Side-chain swaps in an antibody Fv directed at a UPF0235 protein

Target, UPF0235 protein OQ273_21240 from Hoeflea prorocentri (possibly a single domain): MVLNVRLTPGASVDDLPGIESGADGRSYLKARVRSVAEKGKANMALITLLSKRTGLAKSSIHIRSGGKSRLKTVFLACAAGRMKDILARLENRS

Starting antibody Fv, numbered sequentially along each chain: VH: QVQLKESGPGLVAPSQSLSITCTVSGFSDTYYADHWVRQPPGKGLEWLGVIVGKLVQGYNSALMSRVSISKDNSKSQVFLKMKSLQTDDTAMYYCARGPIPTPDDPSTDLYWGQGTSVTVSS VL: QAVVTQESALTTSPGETVTLTCRSSTGAVTEENYANWVQEKPDHLFTGLIGGTSNRTPGVPARFSGSLIGDKAALTITGAQTEDEAIYFCALWHVFVLVFGGGTKLTVL

This is the structural model for those sequences.
Amino acid sequence: MVLNVRLTPGASVDDLPGIESGADGRSYLKARVRSVAEKGKANMALITLLSKRTGLAKSSIHIRSGGKSRLKTVFLACAAGRMKDILARLENRS
Amino acid sequence: QVQLKESGPGLVAPSQSLSITCTVSGFSDTYYADHWVRQPPGKGLEWLGVIVGKLVQGYNSALMSRVSISKDNSKSQVFLKMKSLQTDDTAMYYCARGPIPTPDDPSTDLYWGQGTSVTVSS
Amino acid sequence: QAVVTQESALTTSPGETVTLTCRSSTGAVTEENYANWVQEKPDHLFTGLIGGTSNRTPGVPARFSGSLIGDKAALTITGAQTEDEAIYFCALWHVFVLVFGGGTKLTVL
């Protein structure tokens, strides 16, 4: 599955504060990480944060585009039967 | 009870963009897979993509550079946007909605809209 | 790149049992493909029949059943009726991509 993420590096916290709409009409998962945008550190912190929230292994989480951009496309490798649970964890619906 | 209804522009000039809105009613669950599918004249069905919940999206790899799907749950609307249209994008366009499968309930059956005709011509 | 293949046409008679099949180019069809069956009638009237291999949409007649037979998904119509004359599409999930077959035209004579 593919997520649109807005990443804020160098924040005071590591968290997923919610969902926002972008100017393009797509929805974005907001993410903040303490790591700075340097040599992939913020991207790795994002993967760790998503792994903790979803229960997916880090090896199942891939940043597909937006390497330097704060707007990331993230691929989550999971079985379709896990999709509802993972969405509930990301959207704070449980 | 369950209804899906597409609303689109009908006629689009080549190289322009397409926007279609699907208005959905009669569903009680907030987690659905919302698909867009098209049927060119005299041909079979072509899946364009899906949005699941607010965040998860999948696209036909041949079209993914040109297609985006979004939704507004407050309005019960699902949106298709498609750019750089050409004459071979002429088709009936459908939205379809189905449940998200779980280990306990693998149902994925689809409820279909009536379709909207899109013609790409100068 | 998956290709989903169906019989192009089948003919049956009222009261007969007919089975339509759905094959994937990537290998055997399994429960992880969540096979869907969709009926098209004139004028572009699409009705979902089955999803998740065997789960009928509420309101779909019990004569329609879905299953896996060998390496394929199957739609069986037990006691076909004249109104079942239609085009039937299968669709298979390949992870997050849904792939439609070419459709089977069922004639009921």
């Amino acid at each position: 599955m593919v997520l649109n993420v807005r990443l804020t590096p160098g924040a005071s916290v590591d968290d997923l504060p919610g969902i926002e709409s972008g100017a393009d009409g797509r929805s974005y998962l907001k993410a903040r990480v303490r790591s700075v945008a340097e040599k992939g550190k913020a991207n790795m912190a994002l993967i760790t944060l998503l792994s903790k929230r979803t229960g997916l292994a880090k090896s199942s989480i891939h940043i597909r585009s937006g390497g330097k951009s704060r707007l990331k496309t993230v691929f989550l490798a999971c079985a379709a039967g896990r999709m509802k649970d993972i969405l509930a964890r990301l959207e704070n619906r449980s | 009870q369950v209804q899906l209804k597409e609303s689109g522009p009908g006629l689009v000039a080549p190289s322009q963009s397409l926007s279609i809105t699907c208005t959905v009613s009669g569903f009680s669950d907030t987690y659905y897979a919302d698909h867009w599918v098209r049927q060119p004249p005299g041909k079979g069905l072509e899946w364009l993509g899906v949005i699941v919940g607010k965040l998860v999206q999948g696209y036909n790899s041949a079209l993914m550079s040109r297609v985006s799907i979004s939704k507004d749950n407050s309005k019960s609307q699902v949106f298709l946007k498609m750019k750089s249209l050409q004459t071979d994008d002429t088709a009936m366009y459908y939205c379809a909605r189905g449940p998200i499968p779980t280990p306990d309930d693998p149902s994925t059956d689809l409820y279909w809209g009536q379709g909207t005709s899109v013609t790409v011509s100068s | 790149q998956a290709v989903v293949t169906q019989e192009s046409a089948l003919t049956t008679s009222p009261g007969e049992t007919v089975t339509l099949t759905c094959r994937s180019s990537t290998g055997a069809v399994t429960e992880e493909n969540y096979a869907n069956w969709v009926q098209e009638k004139p004028d572009h009237l699409f009705t979902g029949l089955i999803g998740g291999t065997s789960n009928r949409t509420p309101g779909v007649p019990a004569r329609f059943s879905g299953s896996l037979i060998g390496d394929k998904a199957a739609l069986t119509i037990t006691g076909a009726q004249t109104e079942d004359e239609a085009i039937y599409f299968c669709a298979l999930w390949h992870v997050f991509v849904l792939v439609f077959g070419g459709g089977t035209k069922l004639t009921v004579l």

The site comprised a target helix running through Ala80, Met83, Lys84, Leu87 and Glu91, and nearby strands bearing Met1, Ile19 and Leu29. Heavy-chain CDR-H1 and CDR-H3 lay against the helix, CDR-H2 bridged helix and strands, and the light chain touched target Met1, Ala80 and Met83. All structures were modelled, and whether a swap helped, hurt or preserved binding was decided by computation, not measurement.

(1) Heavy-chain Thr102Ser removed a methyl group from a residue resting on target Lys84. Provided this swap was present, the predicted hold on the target stayed about the same. Serine kept that contact. Light-chain Trp93 reached target Ala80 and Met83, while heavy-chain Asp29 lost its salt bridge to target Lys84, changes that may have cancelled. The starting design remained the running best.

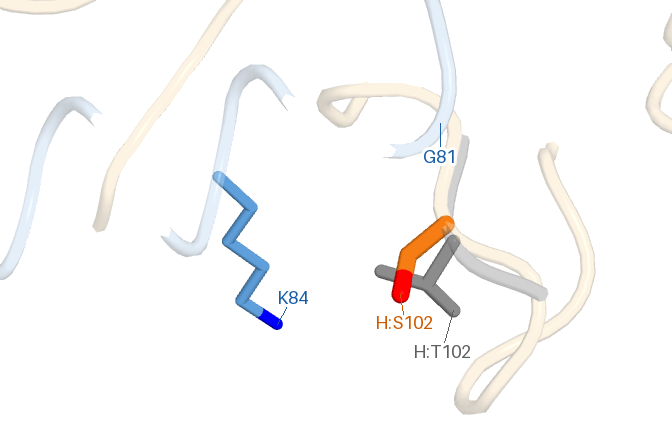
Heavy-chain Thr102Ser beside target Gly81 and Lys84, with the old side chain gray, the new one orange and target residues blue. Dashes in these pictures mark polar contacts in a single prediction; a bond that most other predictions lack is treated as absent in the text.

(2) Light-chain Val95Asp put a charge at a CDR-L3 position with no stable target contact. When the binder took on this swap, the computed result was essentially no change in binding. Aspartate also stayed clear of the target, which probably explained the indifference. It was not kept.

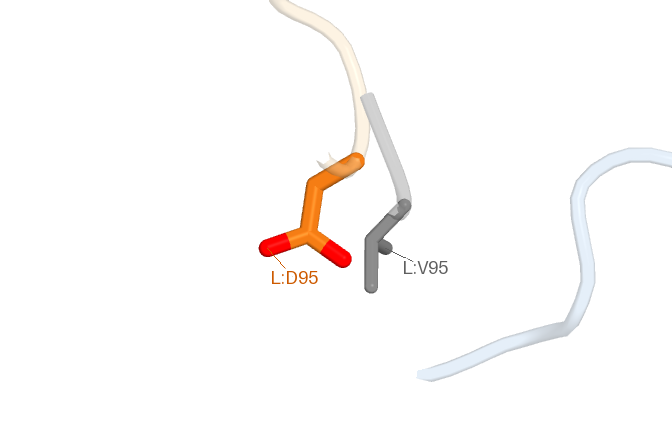
Light-chain Val95Asp, with no target residue near enough to draw.

(3) Heavy-chain Ile100Val was combined with light-chain Glu32Asp/Val95Asp. Only the isoleucine had engaged the target, at Met83 and Lys84. With these swaps made, binding was expected to be comparable. The shorter Val100 retained target Lys84 but not Met83, which heavy-chain Val56 picked up, perhaps in compensation. Light-chain Asp95 grazed target Cys78 to Ala80, and Asp32 stayed apart. Nothing was carried forward.

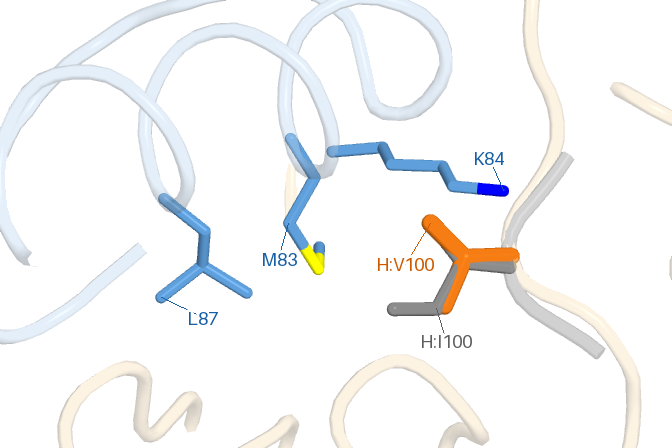
Heavy-chain Ile100Val with target Met83, Lys84 and Leu87.

(4) Heavy-chain Tyr31Leu was combined with light-chain Val95Asp/Val97Ile. The tyrosine had lain across target Lys84, Leu87 and Ala88 and hydrogen-bonded to Glu91; neither valine had a lasting contact. For this design, predicted binding got better, and it became the running best. Leu31 only brushed target Lys84 and Leu87, Asp95 formed a backbone-to-backbone hydrogen bond with target Ala80, and Ile97 made no contact. Shedding the ring may have let the Fv seat differently, but this design could not apportion credit.

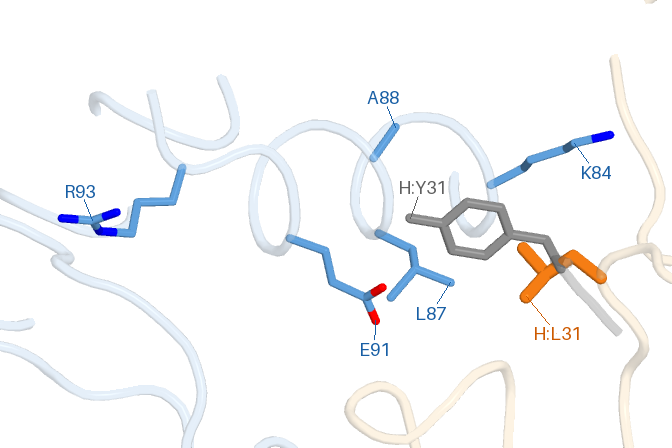
Heavy-chain Tyr31Leu with target Lys84, Leu87, Ala88, Glu91 and Arg93.

(5) Heavy-chain Gly53Asp added a side chain where CDR-H2 had no steady target contact. With aspartate present, the modelled grip was about as firm as that of the running best. The new residue leaned on target Leu87 but sat near the similarly charged Glu91, so repulsion may have offset the packing. Glycine was retained.

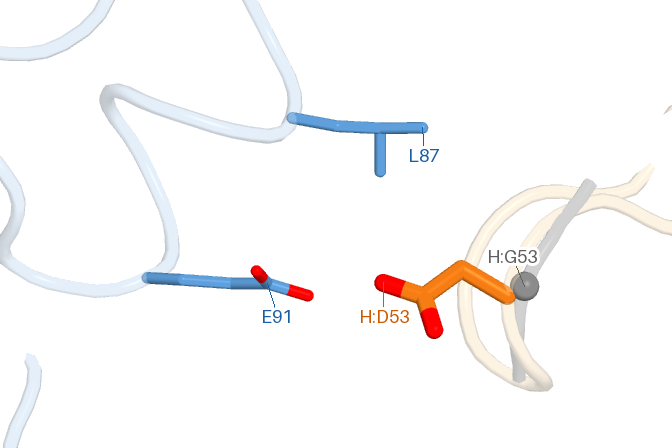
Heavy-chain Gly53Asp with target Leu87 and Glu91.

(6) Heavy-chain Leu31Phe placed an aromatic ring where leucine had skimmed target Lys84 and Leu87. The predicted result was a loss of binding, and leucine stayed. Phenylalanine pressed more fully on both residues, so added contact did not account for the outcome. A broad, rigid ring may have suited this helix surface less well.

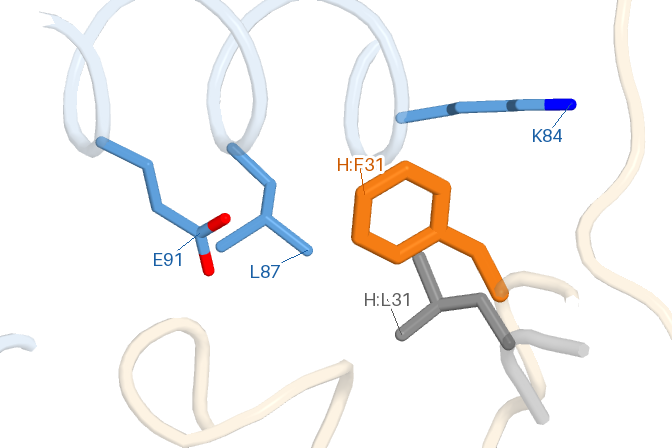
Heavy-chain Leu31Phe with target Lys84, Leu87 and Glu91.

(7) Heavy-chain Gly53Ile/Val56His/Ile100Val altered a glycine free of target contacts, a valine set against target Met1, Met83 and Leu87, and an isoleucine on target Lys84. With all three made, binding was expected to be far poorer, and the design was dropped. No reliable pose emerged, so contacts could not be read. Crowding by Ile53, or the larger, polar His56 on a hydrophobic patch, were plausible but unseparated causes.

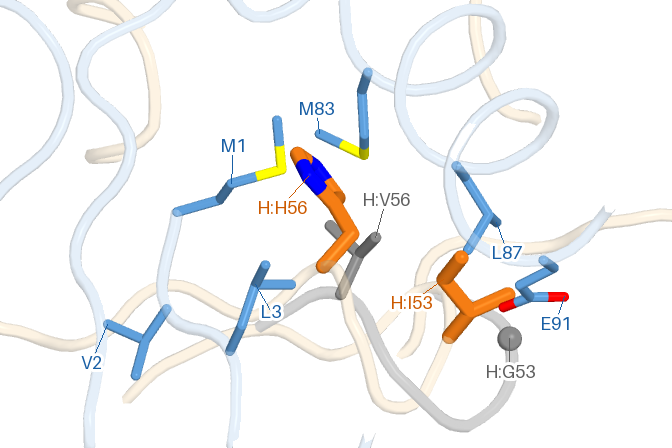
Heavy-chain Val56His and Gly53Ile, laid onto the earlier design's pose, with target Met1, Val2, Leu3, Met83, Leu87 and Glu91.

(8) Heavy-chain Ile100Thr introduced a hydroxyl where isoleucine had rested on target Lys84. In this case, computed binding got worse, and isoleucine was kept. Threonine contacted target Met83 instead, and heavy-chain Val56 lost its contact with that residue. Since the similarly sized valine had been tolerated in design 3, albeit alongside other swaps, polarity seemed a likelier cause than size.

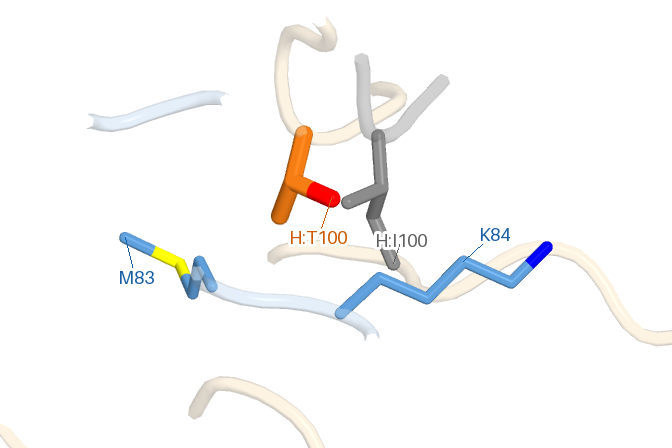
Heavy-chain Ile100Thr with target Met83 and Lys84.

(9) Heavy-chain Thr102Ser was tried again, now on design 4, where threonine still lay on target Lys84. Provided serine was present, the predicted hold tightened, giving a new running best. Serine only grazed target Gly81 and Lys84, but heavy-chain Pro103 settled on target Gly81, and heavy-chain Pro101 and light-chain Trp93 on target Met83. The smaller residue may have let its neighbours approach, a benefit that, given design 1, depended on the surrounding sequence.

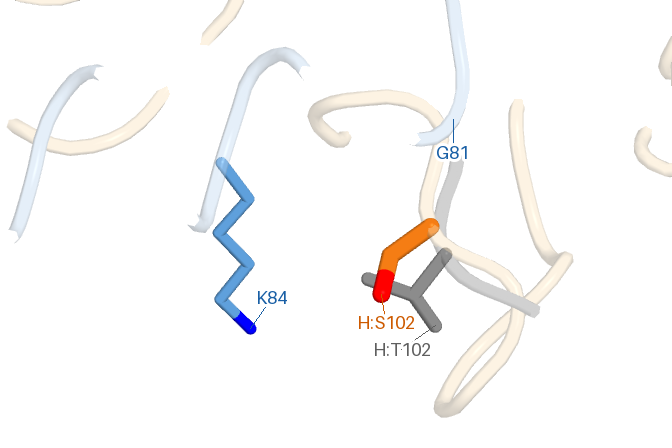
Heavy-chain Thr102Ser with target Gly81 and Lys84.

(10) Heavy-chain Gln57Asn/Tyr59Arg was combined with light-chain Asp95Glu. Gln57 had shared a backbone hydrogen bond with target Val2, Tyr59 had covered that same residue, and Asp95 had bonded to the target Ala80 backbone. When the binder took on this set, the modelled result was weaker binding, and it was discarded. Asn57 preserved its bond, but Arg59 left the target and Glu95 traded its bond for contact with target Cys78. Either loss could have contributed.

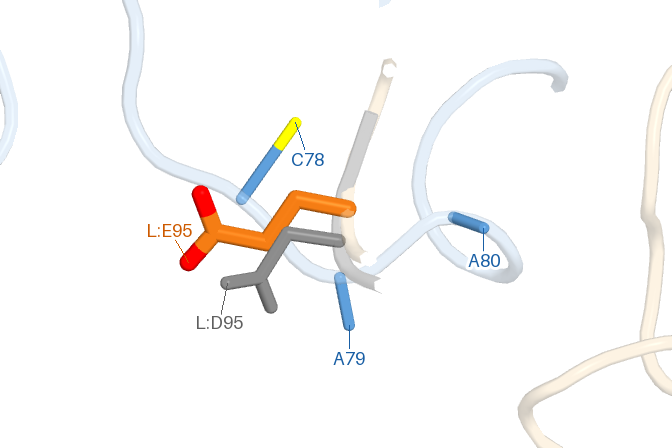
Light-chain Asp95Glu with target Cys78, Ala79 and Ala80.

(11) Heavy-chain Gly58Arg replaced a CDR-H2 glycine that had no persistent target contact. With this swap made, binding was predicted to be better, and the design became the running best. Arginine formed no steady contact either, but the pose shifted. Heavy-chain Lys54 gained target Ile19 and a backbone hydrogen bond to Ser27, heavy-chain Leu31 reached target Ala88, and heavy-chain Gln57 released target Val2. The effect appeared indirect, possibly through restricting a flexible backbone.

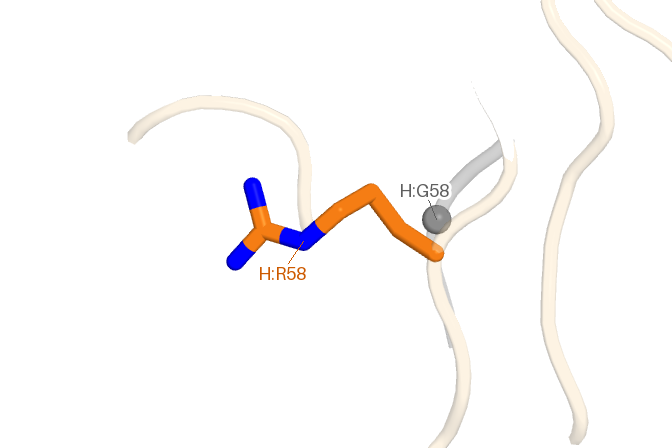
Heavy-chain Gly58Arg, with the old binder laid onto the new pose and no target residue near enough to draw.

(12) Heavy-chain Pro103Ile replaced a proline that sat against target Gly81. Here, computed binding stayed where it was, and proline was retained. Isoleucine preserved the packing and added a backbone hydrogen bond with target Gly81. The cost of losing proline's rigidity may have balanced that gain.

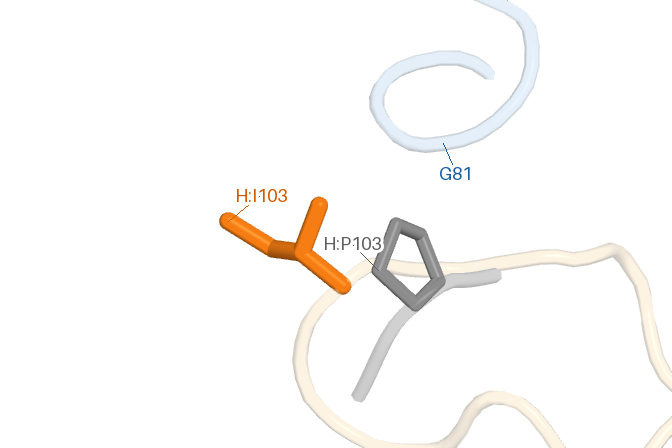
Heavy-chain Pro103Ile with target Gly81.

(13) Heavy-chain Leu31Asn substituted an amide for a leucine that by then lay on target Leu87, Ala88 and Arg93. With asparagine present, the predicted hold loosened sharply, and the swap was rejected. Asparagine gave up those contacts and merely skimmed target Lys84. Although close to leucine in size, it was probably too polar for this largely hydrocarbon surface.

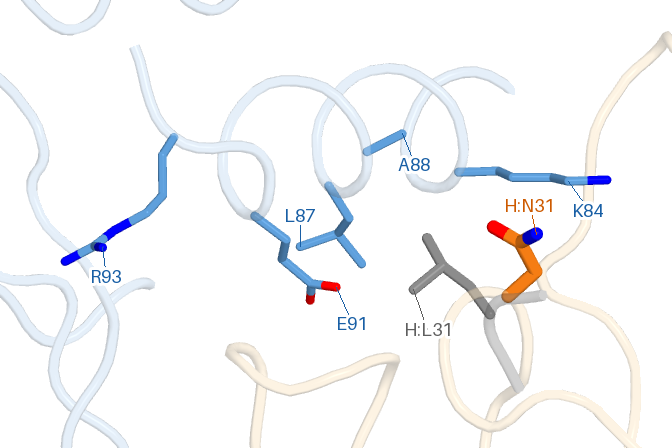
Heavy-chain Leu31Asn with target Lys84, Leu87, Ala88, Glu91 and Arg93.

(14) Heavy-chain Val56Ala trimmed a side chain lodged against target Met1 and Leu87. The computed result was a large loss of binding, so valine stayed. Alanine still touched both residues, but the pose moved, and heavy-chain Gln57 lost its packing on target Arg26 and its hydrogen bonds to the Gly25 and Ser27 backbones. Valine's bulk may have kept the loop in register.

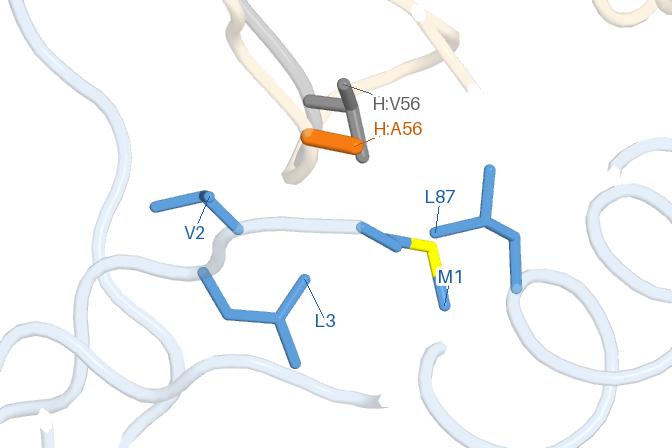
Heavy-chain Val56Ala with target Met1, Val2, Leu3 and Leu87.

(15) Heavy-chain Lys54Arg/Leu55Met was combined with light-chain Phe96Leu. Lys54 had touched target Ile19 and Glu91, with backbone hydrogen bonds to Ser27 and Glu91. Leu55 had nestled among target Ile19, Leu29, Leu87, Leu90 and Glu91, and Phe96 had covered target Met83. With these swaps made, binding was expected to be poorer, and none was kept. Arg54 added a bond to the target Ile19 backbone, Met55 exchanged target Leu29 for Leu3, and Leu96 still met target Met83. Contacts largely survived and did not clearly explain the decline.

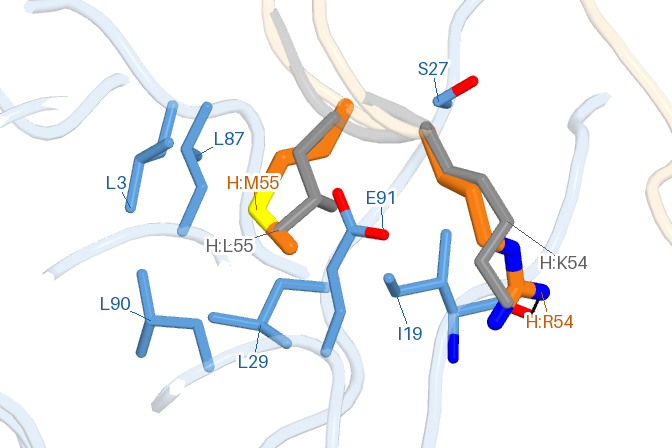
Heavy-chain Leu55Met and Lys54Arg with target Leu3, Ile19, Ser27, Leu29, Leu87, Leu90 and Glu91.

(16) Heavy-chain Lys54Thr/Gln57Glu/Pro103Asn changed the lysine on target Ile19 and Glu91, the glutamine along target Gly25 to Ser27, and the proline on target Gly81. For this combination, modelled binding got worse, leaving the running best unchanged. Thr54 kept the backbone bonds and added a bond to target Glu91, but lost the packing. Glu57 lost the bond to target Gly25, presumably for lack of an amide donor, while Asn103 maintained its contact. No single swap could be blamed.

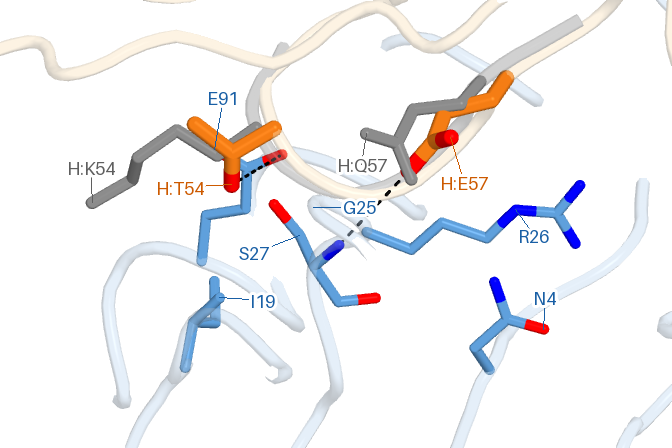
Heavy-chain Lys54Thr and Gln57Glu with target Asn4, Ile19, Gly25, Arg26, Ser27 and Glu91.

(17) Heavy-chain Thr30Tyr/Leu55Ile/Pro103Arg altered a threonine grazing target Arg93, the leucine in the target's hydrophobic cluster, and the proline on target Gly81. With these present, the predicted hold was much looser, and the design was set aside. Tyr30 lay on target Arg93, Ile55 exchanged target Leu29 for Leu3, and Arg103 scarcely reached target Gly81. Heavy-chain Ile100 also left target Lys84. Loss of the Leu29 contact echoed design 15, suggesting, without isolating, a preference for leucine's shape.

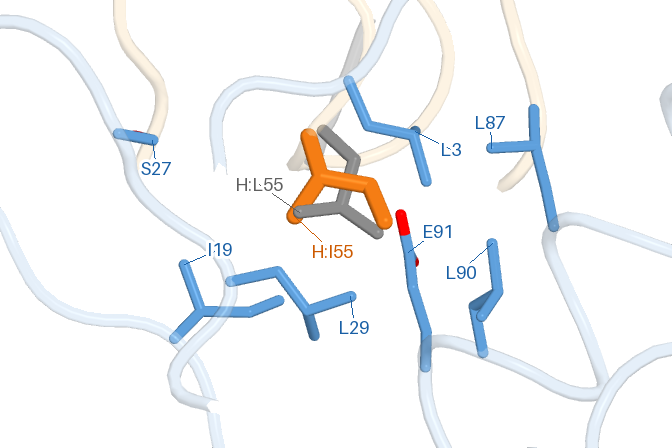
Heavy-chain Leu55Ile with target Leu3, Ile19, Ser27, Leu29, Leu87, Leu90 and Glu91.

(18) Heavy-chain Leu31Tyr restored the original residue in place of the leucine on target Leu87, Ala88 and Arg93. The predicted result was a loss of binding, and leucine was retained. Tyrosine covered target Lys84, Leu87 and Ala88, but heavy-chain Leu55 and Val56 both lost target Leu87. The ring may have held CDR-H2 off the helix, and the reversal supported a role for Tyr31Leu in design 4.

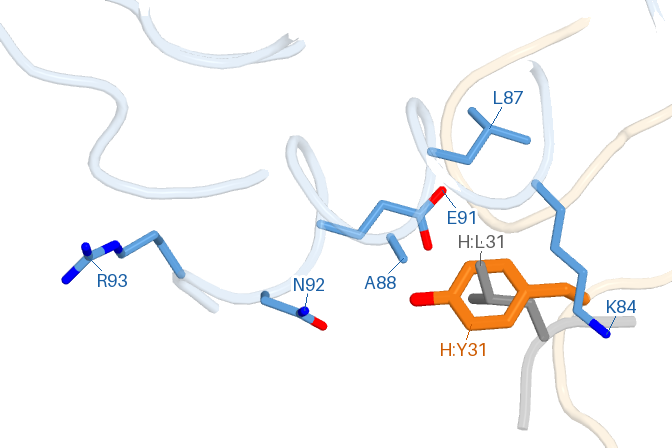
Heavy-chain Leu31Tyr with target Lys84, Leu87, Ala88, Glu91, Asn92 and Arg93.

The overall best was design 11, carrying heavy-chain Tyr31Leu/Gly58Arg/Thr102Ser and light-chain Val95Asp/Val97Ile. It was predicted to bind far better than the start, although confidence in its modelled interface was only moderate.

Final sequence: VH: QVQLKESGPGLVAPSQSLSITCTVSGFSDTLYADHWVRQPPGKGLEWLGVIVGKLVQRYNSALMSRVSISKDNSKSQVFLKMKSLQTDDTAMYYCARGPIPSPDDPSTDLYWGQGTSVTVSS VL: QAVVTQESALTTSPGETVTLTCRSSTGAVTEENYANWVQEKPDHLFTGLIGGTSNRTPGVPARFSGSLIGDKAALTITGAQTEDEAIYFCALWHDFILVFGGGTKLTVL

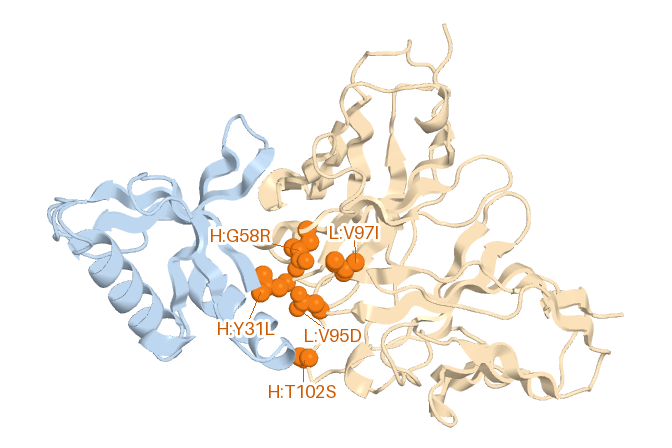
The final complex, with the target pale blue, the binder pale orange and side chains differing from the start as orange spheres.

The predictions favored compact aliphatic side chains around target Leu87: heavy-chain Leu31 on the helix, Val56 beside target Met1, and probably Leu55 reaching target Ile19, Leu29 and Leu90. Heavy-chain Lys54 and Gln57 hydrogen-bonded to the target strand at Gly25 to Ser27, though neither was tested alone, and heavy-chain Asp29 paired with target Arg93. Heavy-chain Val52 and light-chain Phe96 covered target Met83. Near target Gly81 and Lys84, a nonpolar heavy-chain residue 100 was preferred, with proline or isoleucine at 103. Heavy-chain Ser102 helped in one background and Arg58 helped without steady contact, both apparently by adjusting the fit. The swaps to avoid were aromatic rings or asparagine at heavy-chain 31, alanine at 56 and threonine at 100.